The surface covered by the binder ran along one face of a helix, across neighboring strands and onto the C-terminal tail of ArsN2, an arsenic resistance N-acetyltransferase from Niveibacterium. It mixed arginines with alanines and larger hydrophobic side chains. The binder was a nanobody, numbered here sequentially along its chain.

The target sequence: MNTLSIRRANAQDWPAVAALLARNKLPRDGAEAHIDDFFVATLDGGIIGIAGTEMRGSVALLRSVSIDAAHQNGGLGSRLVRHVLADAAARGVQDIYLLTTGAADYFPRLGFAVARREDVPTALLASAEFQGACPCSAKLMHRRLGNAQAKPRIADAVNT

The starting nanobody: QVQLQESGGGLVQAGGSLRLSCAASGSISSIYLSGWYRQAPGKLRELVAAIYDDGITIYADSVKGRFTISRDNAKNTVYLQMNSLKAEDTAVYYCNAVLDAGRLFDLYWGQGTQVTVSS

Nothing was measured in a lab: every structure and outcome was computed. Each design altered the best nanobody so far, the incumbent, and was compared with it.

## Design 1: F105V

Phe105, in the binder's CDR3, rested on the target's Leu85, Ala86, Ala89 and Leu145, and shared a backbone hydrogen bond with Leu145. The F105V variant's predicted affinity sank below the incumbent's. Valine kept only the packing on Leu145, probably being too short to bridge helix and tail.

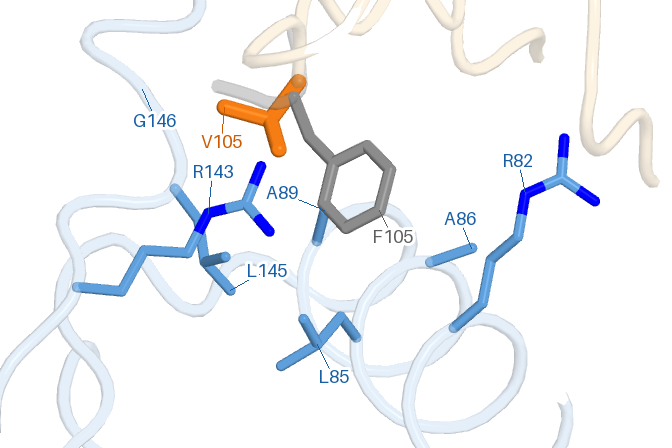
F105V near the target's Leu85, Ala86, Ala89 and Leu145, with the old side chain gray, the new one orange and target residues blue. The close-ups each come from a single predicted structure, whose polar contacts are dashed; the text follows the consensus of the predictions, so the two can differ.

## Design 2: L107G

Further along CDR3, Leu107 touched the target's Ala148 and made a backbone hydrogen bond with Gln149. The binder with L107G was predicted to underperform the incumbent badly. No reliable complex emerged, so we could only infer that glycine removed packing and loosened the loop.

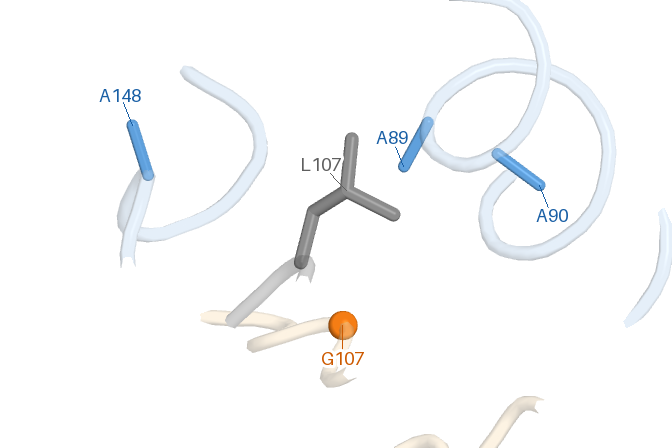
L107G beside the target's Ala89, Ala90 and Ala148.

## Design 3: Y52F

Tyr52, in CDR2, lay against the target's Phe39 and His83 and hydrogen-bonded to the His83 backbone. Y52F was computed to enhance affinity and became the incumbent. Phenylalanine gave up the hydrogen bond but kept both packing partners, while the binder's Tyr37 gained the target's Arg91. Perhaps the hydroxyl had not repaid the cost of shedding its water.

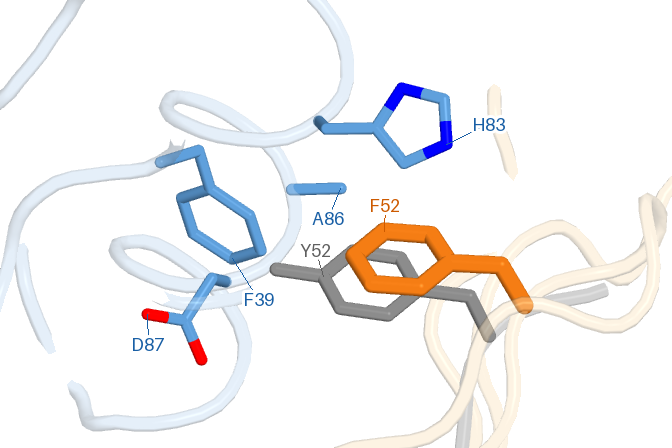
Y52F beside the target's Phe39 and His83.

## Design 4: I56V and L107V

Ile56, in CDR2, touched the target's Ile6 and His83, while Leu107 now leaned on the target's Lys151. With both changes, predicted binding was enhanced, and the pair was carried forward. Val56 kept the same partners, and Val107 settled onto the target's Ala89. A compact side chain may have suited that helix surface, though neither change could claim the credit alone.

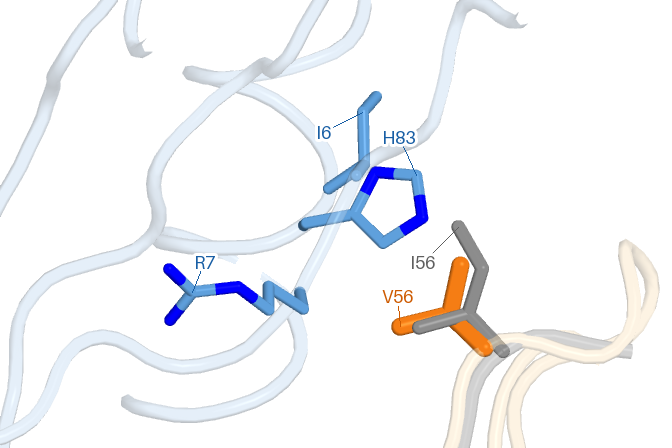
I56V beside the target's Ile6, Arg7 and His83.

## Design 5: F52I

Phe52 sat against the target's Phe39 and His83. The modelling suggested that F52I left recognition about the same, and the incumbent stayed. Isoleucine reached both partners, so hydrophobic coverage seemed to matter more than an aromatic ring.

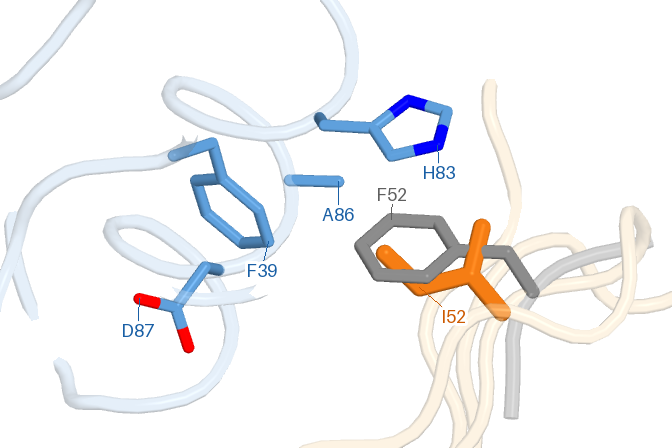
F52I beside the target's Phe39 and His83.

## Design 6: Y32R and V98A

Tyr32, in CDR1, lay on the target's Arg82 and Ala86 and hydrogen-bonded to His83; Val98, in CDR3, touched Ala90. Given Y32R and V98A, predicted binding stayed level, and neither was kept. Arg32 found no lasting partner, but Ala98 still reached Ala90. The binder's Leu33 picked up the target's Asp87 and Ala90, possibly offsetting the loss.

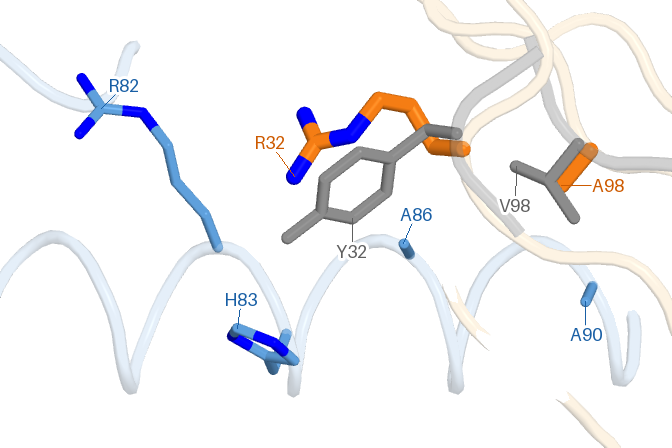
Y32R and V98A along the target's Arg82, His83, Ala86 and Ala90.

## Design 7: Y32S and D100E

Tyr32's contacts with the helix were joined by a salt bridge from Asp100, in CDR3, to the target's Arg82. The double variant's affinity probably stayed level, leaving the incumbent in place. Ser32 only grazed Arg82, but Glu100 preserved the bridge and the binder's Asp53 formed another to that arginine. Charge pairing may have compensated for the missing ring.

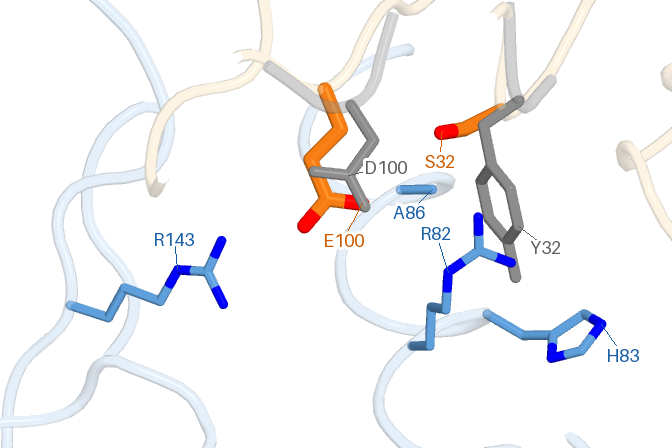
Y32S and D100E near the target's Arg82 and His83.

## Design 8: Y32R and I58T

Here Tyr32 was replaced along with Ile58, a CDR2 residue resting on the target's Arg8 and Phe39. This binder was predicted to underperform the incumbent. Arg32 again lacked a stable contact, Thr58 held only Arg8, and the Asp100 salt bridge disappeared. Since Y32R had been tolerated in design 6, suspicion fell on the smaller, more polar threonine, without isolating it.

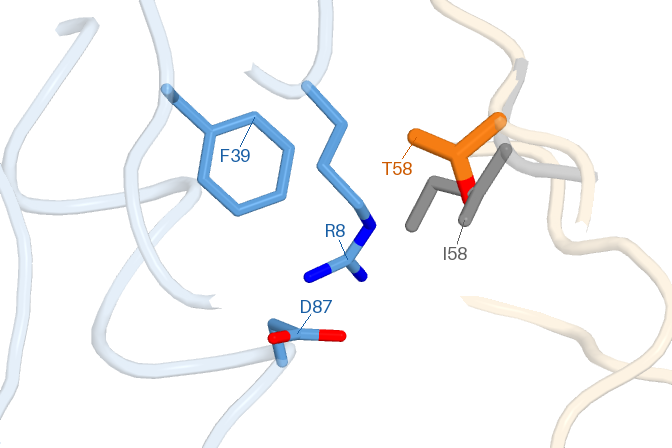
I58T beside the target's Arg8 and Phe39.

## Design 9: V107Y

Val107 nestled against the target's Ala89. V107Y was computed to lower affinity sharply. Tyrosine reached the target's Gly146 and Ala148 and hydrogen-bonded to the Leu145 backbone, but the nanobody shifted, and its framework lost contacts with Arg91, Ile154 and Ala155 on the target. The ring was probably too bulky for the previous arrangement.

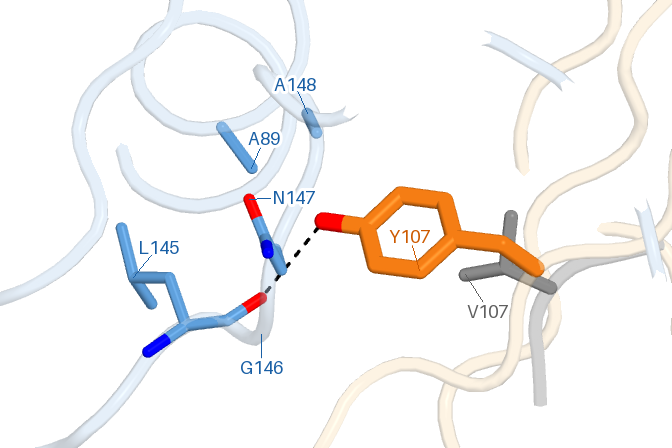
V107Y near the target's Ala89, Leu145 and Ala148, with the old binder overlaid on the new pose.

## Design 10: Y32R and I58D

The same change at Tyr32 accompanied a different replacement for Ile58, the partner of the target's Arg8 and Phe39. For this mutant, predicted binding was diminished. Arg32 stayed unengaged, while Asp58 formed a salt bridge with Arg8 but lost Phe39. Complementary charge apparently could not substitute for hydrophobic packing, although the changes were not separated.

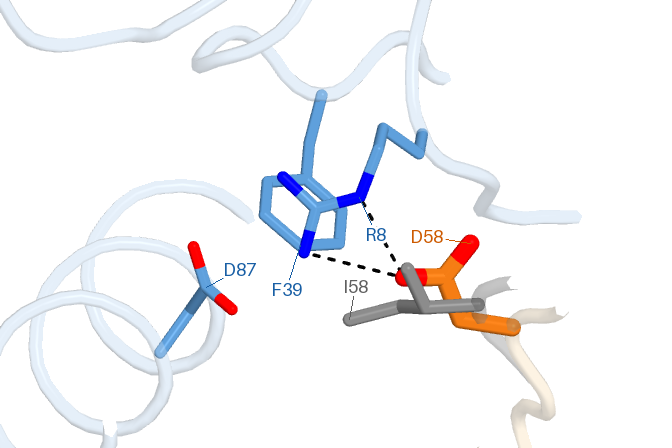
I58D beside the target's Arg8 and Phe39.

## Design 11: V107T

Threonine has nearly the shape of Val107, which touched the target's Ala89, but swaps a methyl for a hydroxyl. The modelling suggested that V107T hindered recognition. Thr107 merely brushed Ala89 and Ala90, and several framework contacts with the target's tail vanished. Those alanine side chains offered a hydroxyl no partner, so polarity was the likely cost.

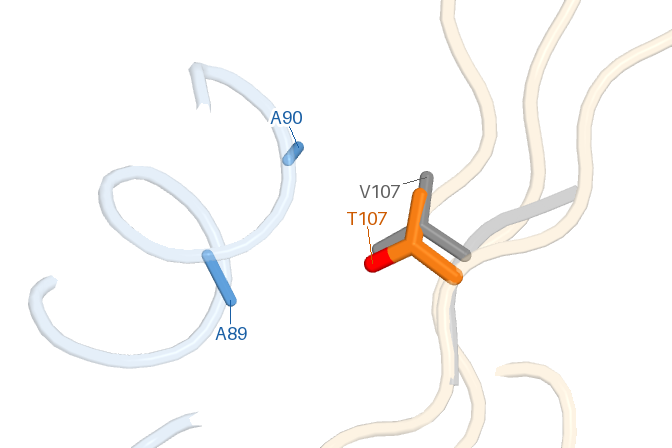
V107T beside the target's Ala89 and Ala90.

## Design 12: F52L and I58M

Phe52 and Ile58 shared the target's Phe39, with the former also touching His83 and the latter Arg8. Given F52L and I58M, predicted binding dropped steeply. Leu52 retained only His83, while Met58 kept both partners. Poorer coverage of Phe39 or methionine's flexibility could have been responsible, but the contacts did not fully explain so large a fall.

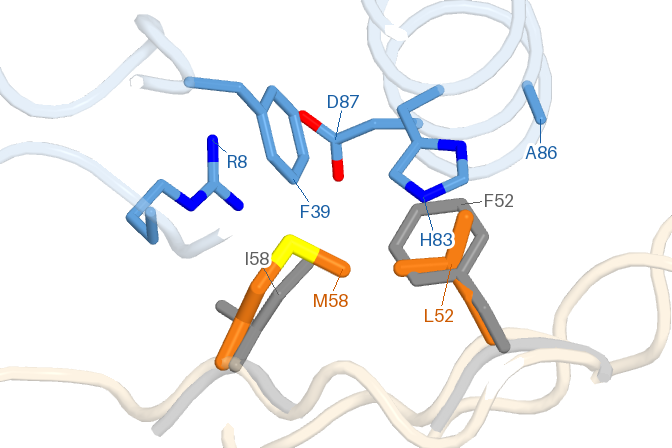
F52L and I58M around the target's Arg8, Phe39 and His83.

## Design 13: I58A

This time Ile58, spanning the target's Arg8 and Phe39, was changed alone. The I58A variant's predicted affinity sank far below the incumbent's. Alanine touched Arg8 but fell short of Phe39, as threonine and aspartate had. With no accompanying change, this was the clearest sign that position 58 needed hydrophobic reach.

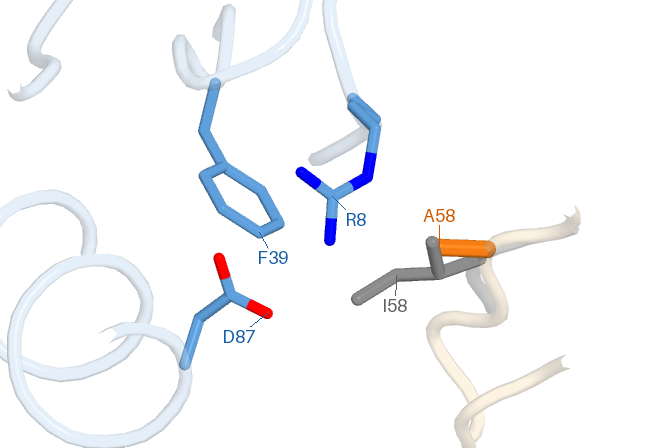
I58A beside the target's Arg8 and Phe39.

## Design 14: D100H and F105G

Asp100 paired with the target's Arg82, and Phe105 connected the target's helix with Leu145. The binder with both changes was predicted to underperform the incumbent by a wide margin, and it could not be placed reliably. Losing the charge and losing the ring could each have contributed; design 1 had already suggested that the ring mattered.

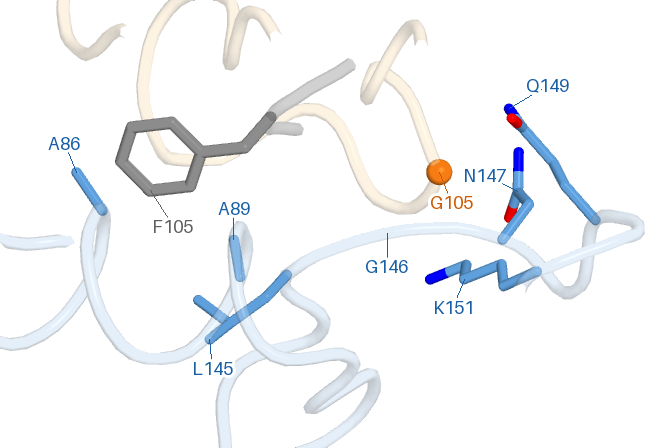
F105G near the target's Ala86, Ala89 and Leu145, with the variant overlaid on the earlier pose.

## Design 15: V107W

Val107, on the target's Ala89, gave way to the largest side chain. V107W was computed to lower affinity greatly. Tryptophan touched Ala89 and Ala148, but the nanobody moved and shed the same framework contacts as with tyrosine. Excess bulk again seemed the likely cause.

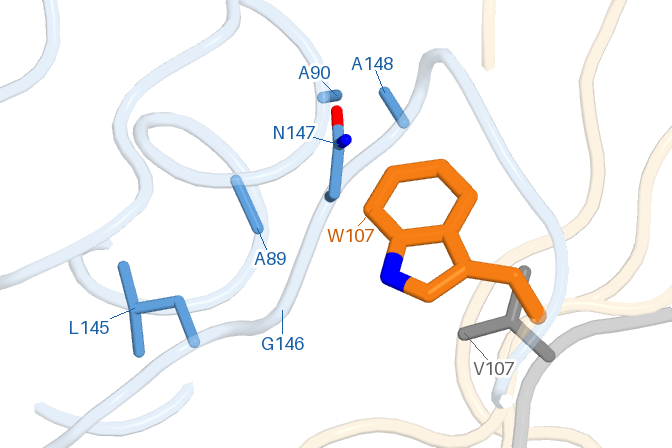
V107W near the target's Ala89 and Ala148, with the old binder overlaid on the new pose.

## Design 16: V56T and V107T

Val56 touched the target's Ile6 and His83, and Val107 its Ala89. With threonine at both positions, predicted binding was diminished. Thr56 kept its partners and added a hydrogen bond to His83, while Thr107 again made only glancing contact. V107T had fared worse alone, so it could have accounted for the decline, with no evident rescue by V56T.

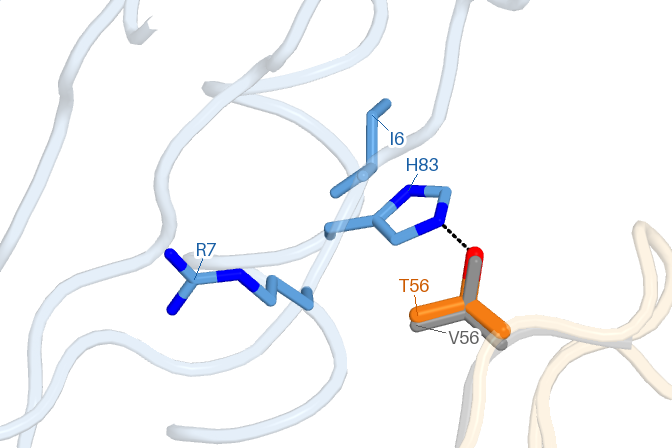
V56T beside the target's Ile6, Arg7 and His83.

## What the target wanted

The best overall was design 4, which carried Y52F, I56V and L107V and was predicted to bind better than the starting nanobody.

Its sequence: QVQLQESGGGLVQAGGSLRLSCAASGSISSIYLSGWYRQAPGKLRELVAAIFDDGVTIYADSVKGRFTISRDNAKNTVYLQMNSLKAEDTAVYYCNAVLDAGRLFDVYWGQGTQVTVSS

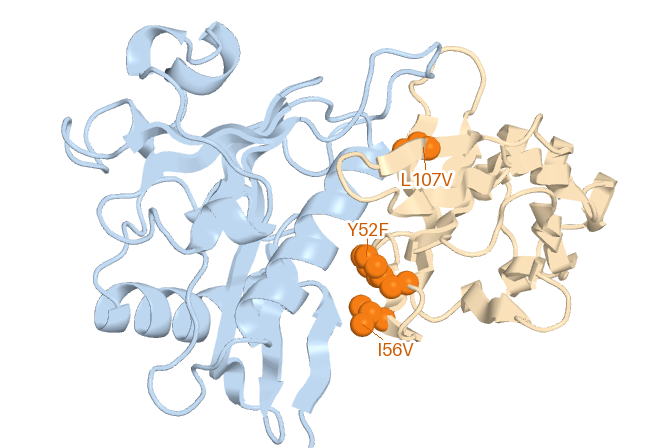
The final complex, with the target pale blue, the binder pale orange and side chains that differ from the start as orange spheres.

The predictions favored hydrophobic side chains of the appropriate shape. In CDR2, that meant phenylalanine or isoleucine at 52 and isoleucine at 58, together covering the target's Phe39, with valine at 56 against Ile6 and His83. In CDR3, they favored phenylalanine at 105, joining the target's helix to Leu145, and a compact valine at 107 against Ala89.

An acidic residue at binder position 100 suited the target's Arg82, though it was never tested alone, and positions 32 and 98 looked more forgiving. The framework's Tyr37, Leu44, Arg45 and Trp109 held the target's tail but were never varied.

The predictions argued against shrinking 58 or 105, and against glycine, threonine or large aromatics at 107. A new hydrogen bond or salt bridge did not rescue designs that gave up hydrophobic fit.